Side-chain changes in a minibinder against bacterial acylphosphatase

The starting design is a 63-residue minibinder that sits against a mostly helical surface of its target, a bacterial acylphosphatase. All structures and binding effects here are computed, not measured, and may be mistaken.

Target sequence: MKGPDMKAIRCQIRGHVQGVGFRYSARERAADLGLTGWVRNISGGRVEVFAQGESGMVDVFVTWLHDGPTAARVDHVDEVPANVDQRFAAFEIRV

Starting design: MSAERLEAALDALRGIYGTIEPDPERPGEIRFRARDGRVFDQAVLDRQADYVLARRARLRRRQ

Modelled complex:
């Protein structure tokens, strides 16, 4: 039978979110919640995240993205549903 | 839920502004209500504790 309720989400985070430990904090948070995927800096001073795992844990993670680490100022989070990609075995920082 | 498990769940919630409060839908249970109005009931908190404690155990072991 199918496993637990899994979901995936892709987010772009805008604000003062680069150079403030965002990617490191996201990796540690995702690891705590058993999530896989990745986080990276992208152009325009933004952070992009792909996260997947148990639906409730993804929801907690996305809620955190709206606040971010203490040094960040999150102005907006674009949330887009995505497909689960079972090839990801961990949550990594991408370059 | 036990004090250890609550601590682990709250660790998973670190940096999210919100409060722990009685769950009006489930007498005797607690929930976390984020500042933006999102709610995580005790079942979610228990799952957060499961994941956090499992990760801590993995990080402590030498393999």
């Amino acid at each position: 039978m199918k496993g637990p309720d899994m979901k995936a989400i892709r987010c772009q985070i805008r604000g003062h979110v680069q150079g403030v430990g965002f990617r490191y904090s996201a990796r540690e948070r995702a690891a705590d919640l058993g999530l896989t995927g990745w986080v990276r800096n992208i152009s325009g001073g933004r952070v992009e995240v792909f996260a997947q795992g148990e639906s409730g844990m993804v929801d907690v993670f996305v809620t955190w993205l709206h606040d971010g680490p203490t040094a960040a100022r999150v102005d907006h989070v674009d949330e887009v549903p995505a497909n689960v990609d079972q090839r990801f075995a961990a949550f990594e920082i991408r370059v | 839920m036990s004090a250890e498990r609550l601590e682990a769940a709250l660790d998973a919630l670190r940096g999210i502004y919100g409060t722990i409060e009685p769950d009006p839908e489930r007498p005797g249970e607690i929930r976390f209500r984020a500042r933006d109005g999102r709610v995580f009931d005790q079942a979610v908190l228990d799952r957060q504790a499961d994941y956090v404690l499992a990760r801590r155990a993995r990080l402590r072991r030498r393999q």

At the centre of the interface, binder Ile16, Phe40, Gln48 and Tyr51 cover a largely nonpolar patch that includes target Leu33, Met57, Val60, Thr63 and Trp64. Around it, binder arginines pair with acidic target residues such as Asp32 and Asp67. Each variant changes the template, meaning the best binder design so far.

1. Y51W changes a tyrosine in the second helix that touches target Leu33, Gly34 and Met57 and hydrogen-bonds to Glu54. The variant scores below the starting design, which remains the template. It cannot be placed reliably, so its contacts offer no explanation.

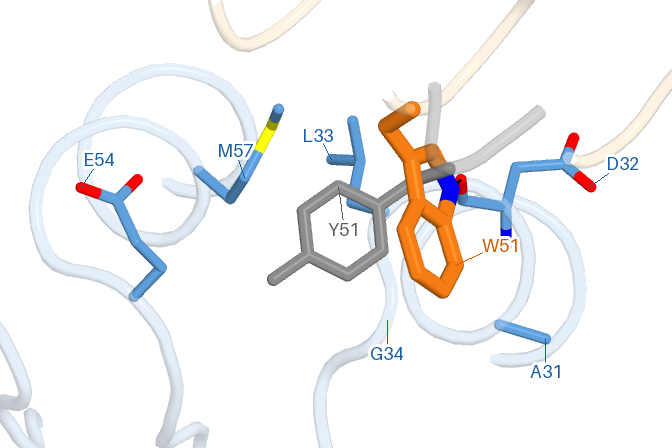
Y51W near target Leu33, Glu54 and Met57, with the old side chain gray, the new one orange and target residues blue. The close-ups each come from a single predicted structure, whose polar contacts are dashed; the text goes by what most predictions agree on, which may be fewer bonds.

2. D36S replaces a loop aspartate that has no consistent contact with the target. Predicted affinity is higher, and this becomes the template. Ser36 rests against target His66, while binder Leu13 gains contact with target Val60 and binder Arg38 pairs with target Asp59, although a few other contacts disappear. Removing a negative charge near an acidic surface may let the binder settle differently.

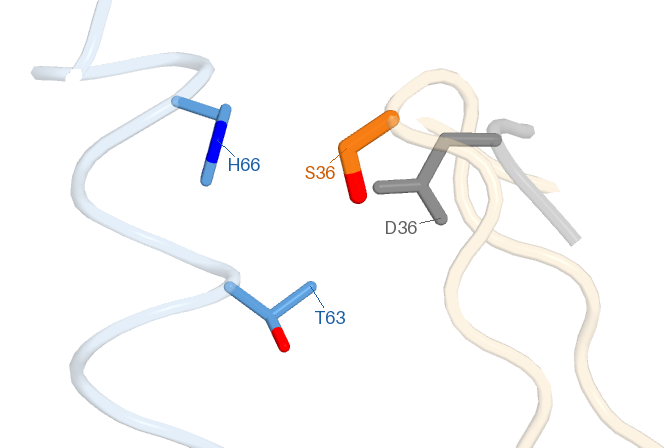
D36S with target Thr63 and His66.

3. A12K lengthens a first-helix residue whose backbone hydrogen-bonds to target Arg29. The change is predicted to be harmful and is dropped. Lys12 keeps that bond and reaches target Leu33, but binder Gln48 loses its packing against target Val60. That loss, or added positive charge near target Arg29, may be the cost.

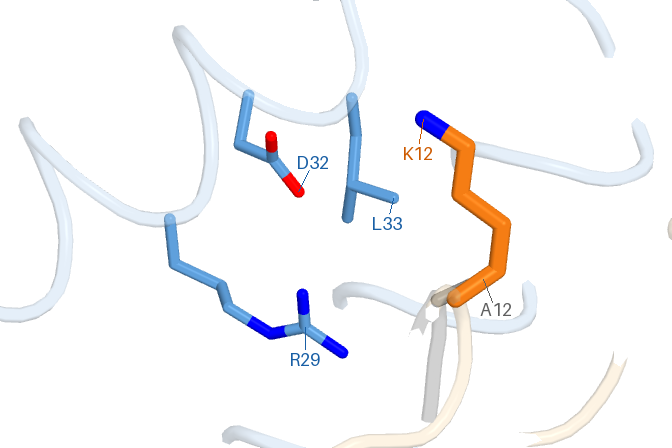
A12K with target Arg29, Asp32 and Leu33.

4. R38N alters a third-strand arginine that lies against target Asp59 and Thr63, forming a salt bridge with the former. The modelled interface deteriorates, so arginine stays. Asn38 hydrogen-bonds to target Thr63, which probably does not repay the lost charge pair.

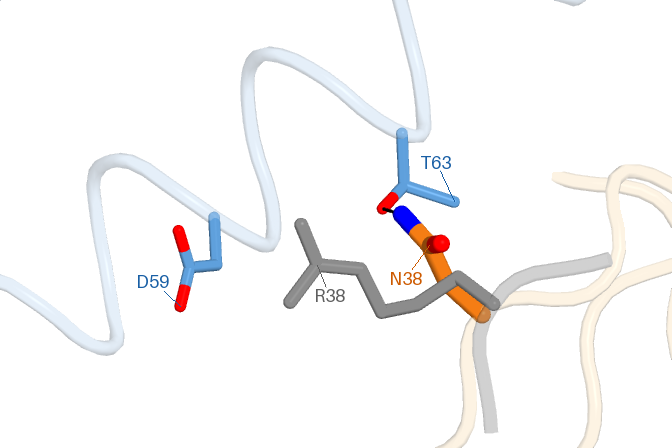
R38N with target Asp59 and Thr63.

5. L13R swaps the first-helix leucine touching target Val60 for arginine. This variant is predicted to bind far worse and is set aside. No dependable pose emerges, plausibly because a charged group suits this nonpolar contact poorly.

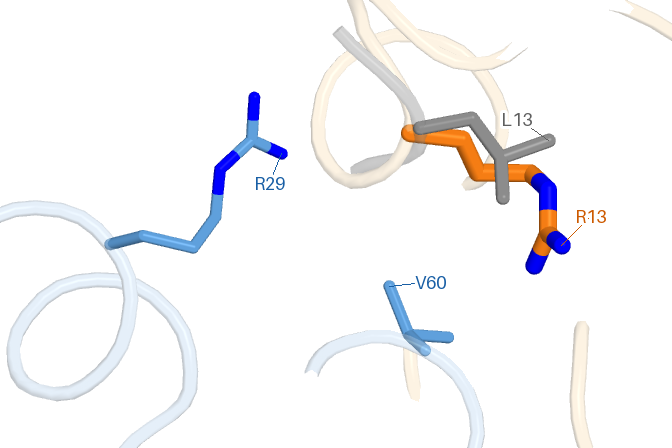
L13R with target Arg29 and Val60.

6. A34I enlarges a second-strand alanine that only grazes target Thr63. It scores far below the template, which keeps alanine. The binder's placement becomes uncertain; there may be too little room for a branched side chain.

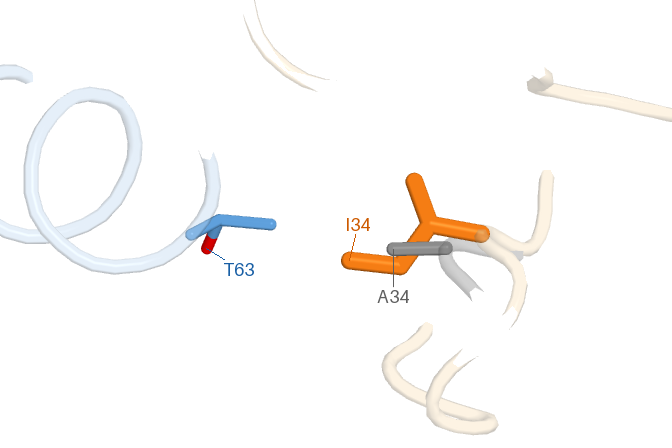
A34I laid onto the template's pose, with target Thr63.

7. R55H changes the second-helix arginine that forms a salt bridge with target Asp32. Predicted affinity is much lower, and arginine is retained. The model finds no convincing arrangement, but histidine, shorter and mostly neutral, is unlikely to sustain that pairing.

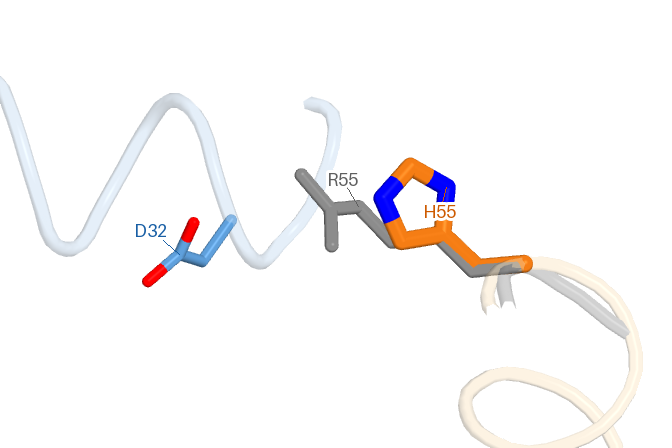
R55H laid onto the template's pose, with target Asp32.

8. Y51E replaces the tyrosine, which now contacts target Leu33 and Met57 and hydrogen-bonds to the target backbone from Asp32 to Gly34. The variant is predicted to bind worse and is discarded. Its pose is unresolved, though a carboxylate seems a poor match for nonpolar side chains flanked by acids.

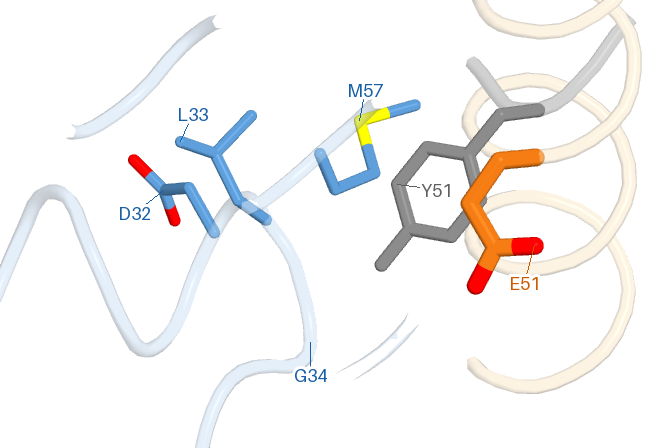
Y51E with target Asp32, Leu33, Gly34 and Met57.

9. Q48W puts tryptophan in place of a second-helix glutamine lying against target Met57 and Val60. It scores below the template and is not kept. With no trustworthy pose, one can only suggest that the double ring fits this site awkwardly.

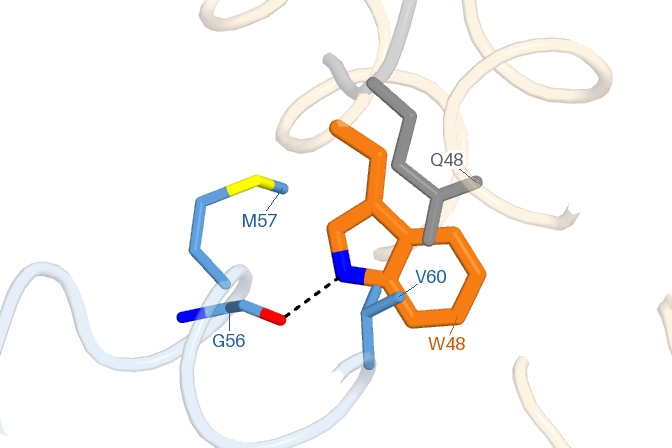
Q48W with target Gly56, Met57 and Val60.

10. Y51W is made again, now alongside Ser36, replacing the tyrosine that touches target Leu33 and Met57 and bonds to the nearby backbone. The modelled interface improves greatly, giving a new template. Trp51 contacts the same two side chains without the hydrogen bonds, so broader nonpolar coverage probably matters more. Only D36S separates this from variant 1, showing that a change's predicted effect can depend on the rest of the binder.

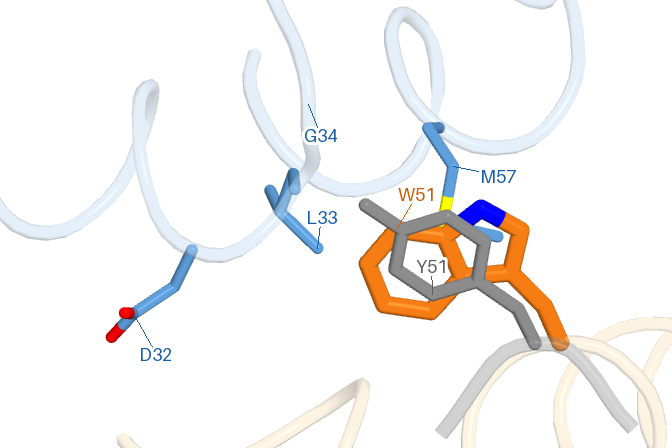
Y51W with target Asp32, Leu33, Gly34 and Met57.

11. Q48F replaces the glutamine, which in this template only brushes target Met57 and Val60. Predicted affinity is much higher, and the change is carried forward. Phe48 lies over target Gly56, Met57 and Val60, where a flat nonpolar ring may exploit the space beside glycine. Tryptophan was tried on a different template, so size alone may not explain the contrast.

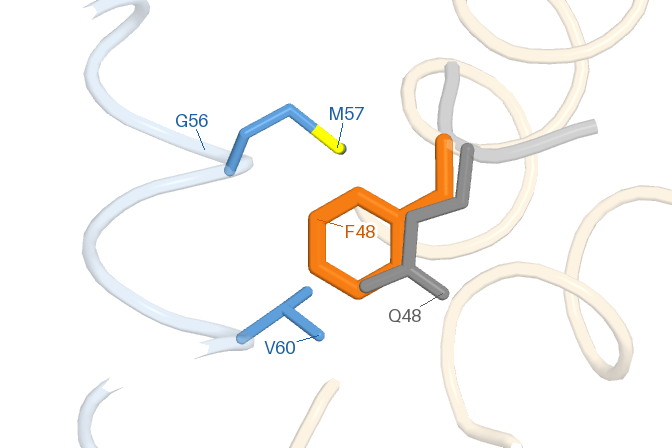
Q48F with target Gly56, Met57 and Val60.

12. I16A shortens a loop isoleucine nestled against target Thr63 and Trp64. This is predicted to be very harmful, and isoleucine stays. The binder no longer docks convincingly, suggesting that a methyl group cannot fill the space.

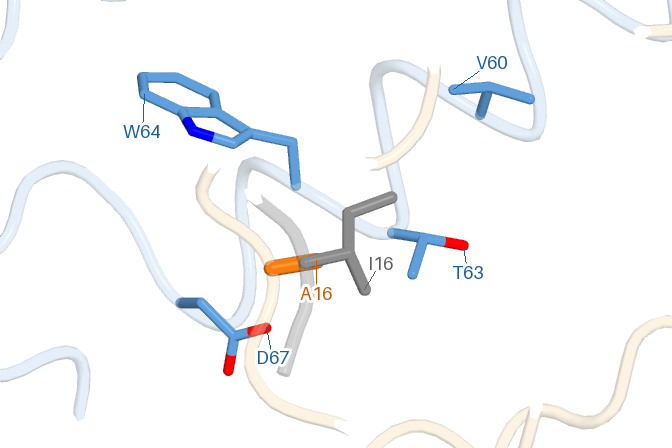
I16A with target Val60, Thr63, Trp64 and Asp67.

13. R14K exchanges a loop arginine that pairs with target Asp32 and makes a backbone hydrogen bond to the similarly charged target Arg29. The variant scores about level with the template, which is unchanged. Lys14 preserves both interactions and leans on target Arg29, so either positive side chain appears to serve.

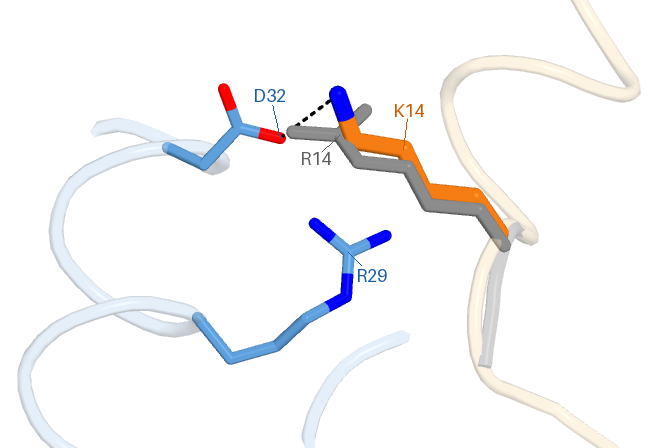
R14K with target Arg29 and Asp32.

14. F40Q replaces the third-strand phenylalanine resting on target Asp59 and Thr63. The modelled interface deteriorates sharply, and the change is dropped. No reliable placement is found; a flexible amide probably cannot reproduce the ring's packing.

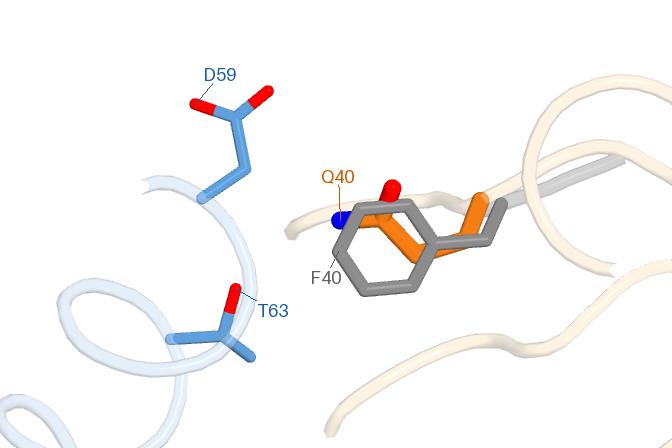
F40Q with target Asp59 and Thr63.

15. G15N adds a side chain to a loop glycine at the fringe of target Trp64 and Asp67. The change is predicted to be harmless but brings no gain, so glycine remains. Asn15 makes equally faint contact, which may explain the indifference.

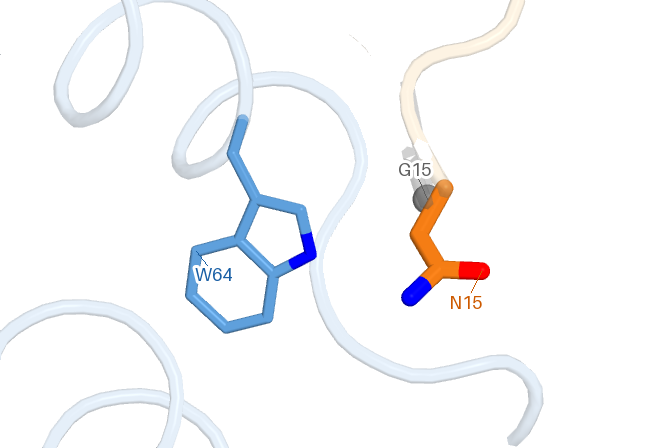
G15N with target Trp64.

16. I16S puts serine where isoleucine meets target Thr63 and Trp64. The variant is predicted to bind much worse and is discarded. Ser16 hydrogen-bonds to the backbone of target Trp64, but the packing is gone. As with alanine, lost nonpolar bulk is the likely cause.

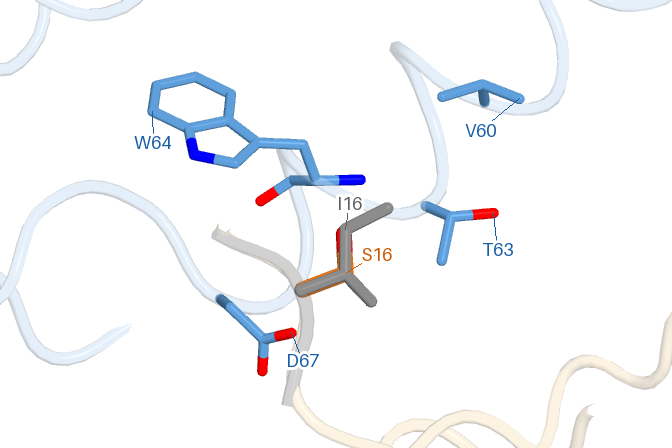
I16S with target Val60, Thr63, Trp64 and Asp67.

17. F40H substitutes another ring for the phenylalanine on target Asp59 and Thr63. Predicted affinity is lower, and the template stands. His40 trades that packing for a hydrogen bond to target Thr63, while binder Arg38 leaves its salt bridge with target Asp59 and gains contacts with target Val62, Thr63 and His66. Together with F40Q, this suggests that both ring shape and nonpolar character count.

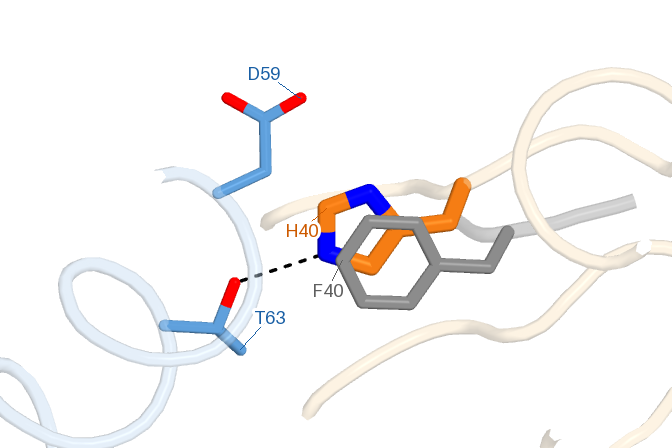
F40H with target Asp59 and Thr63.

18. F48Y adds a hydroxyl to the ring covering target Gly56, Met57 and Val60. The variant scores below the template, so phenylalanine stays. Tyr48 keeps those contacts and hydrogen-bonds to the backbone of target Gly56, but binder Phe40 loses contact with target Asp59 and binder Arg55 loses its bond to the backbone of target Asp32. Accommodating the hydroxyl may shift the binder.

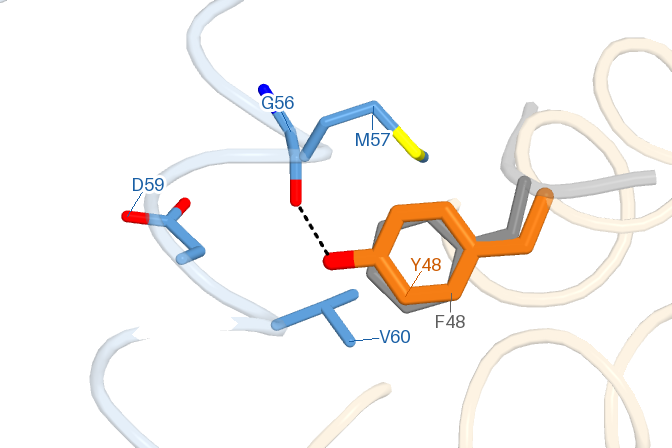
F48Y with target Gly56, Met57, Asp59 and Val60.

19. L13Q replaces the leucine against target Val60 with a neutral polar residue of similar size. Predicted affinity is far lower, and leucine is kept. The pose is uncertain, but with L13R this points to a need for nonpolar character, beyond simply avoiding charge.

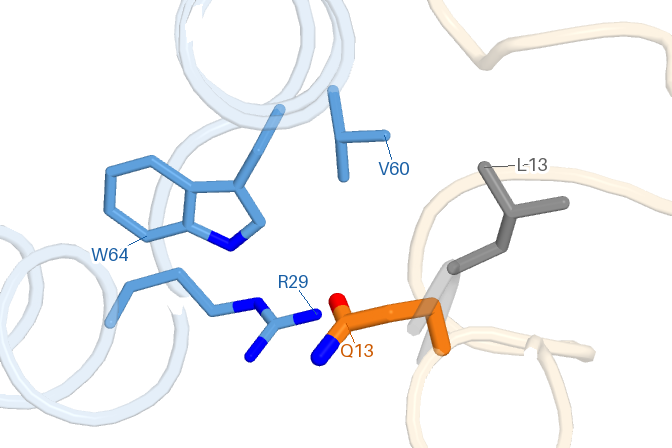
L13Q laid onto the template's pose, with target Arg29, Val60 and Trp64.

The best design is variant 11, carrying D36S/Q48F/Y51W. It is predicted to bind far better than the starting design, and its interface is modelled with confidence.

Final design: MSAERLEAALDALRGIYGTIEPDPERPGEIRFRARSGRVFDQAVLDRFADWVLARRARLRRRQ

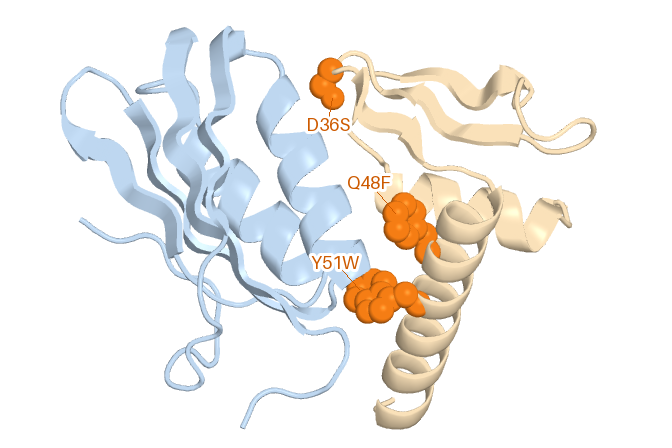
The whole final complex, with the target pale blue, the binder pale orange and side chains that differ from the start as orange spheres.

Against this target, the predictions favor a nonpolar core: binder Leu13 on target Val60, Ile16 on target Thr63 and Trp64, Phe40 on target Asp59 and Thr63, Phe48 over target Gly56, Met57 and Val60, and Trp51 on target Leu33 and Met57. That tryptophan is favored with serine at binder position 36, but not with aspartate. At the rim, they favor arginine at binder positions 38 and 55 and either arginine or lysine at 14, facing target Asp59 and Asp32.

They disfavor small or more polar replacements in the core, even those that add a hydrogen bond. They also argue against lysine at binder position 12, isoleucine at 34 and, on the one template tested, tryptophan at 48.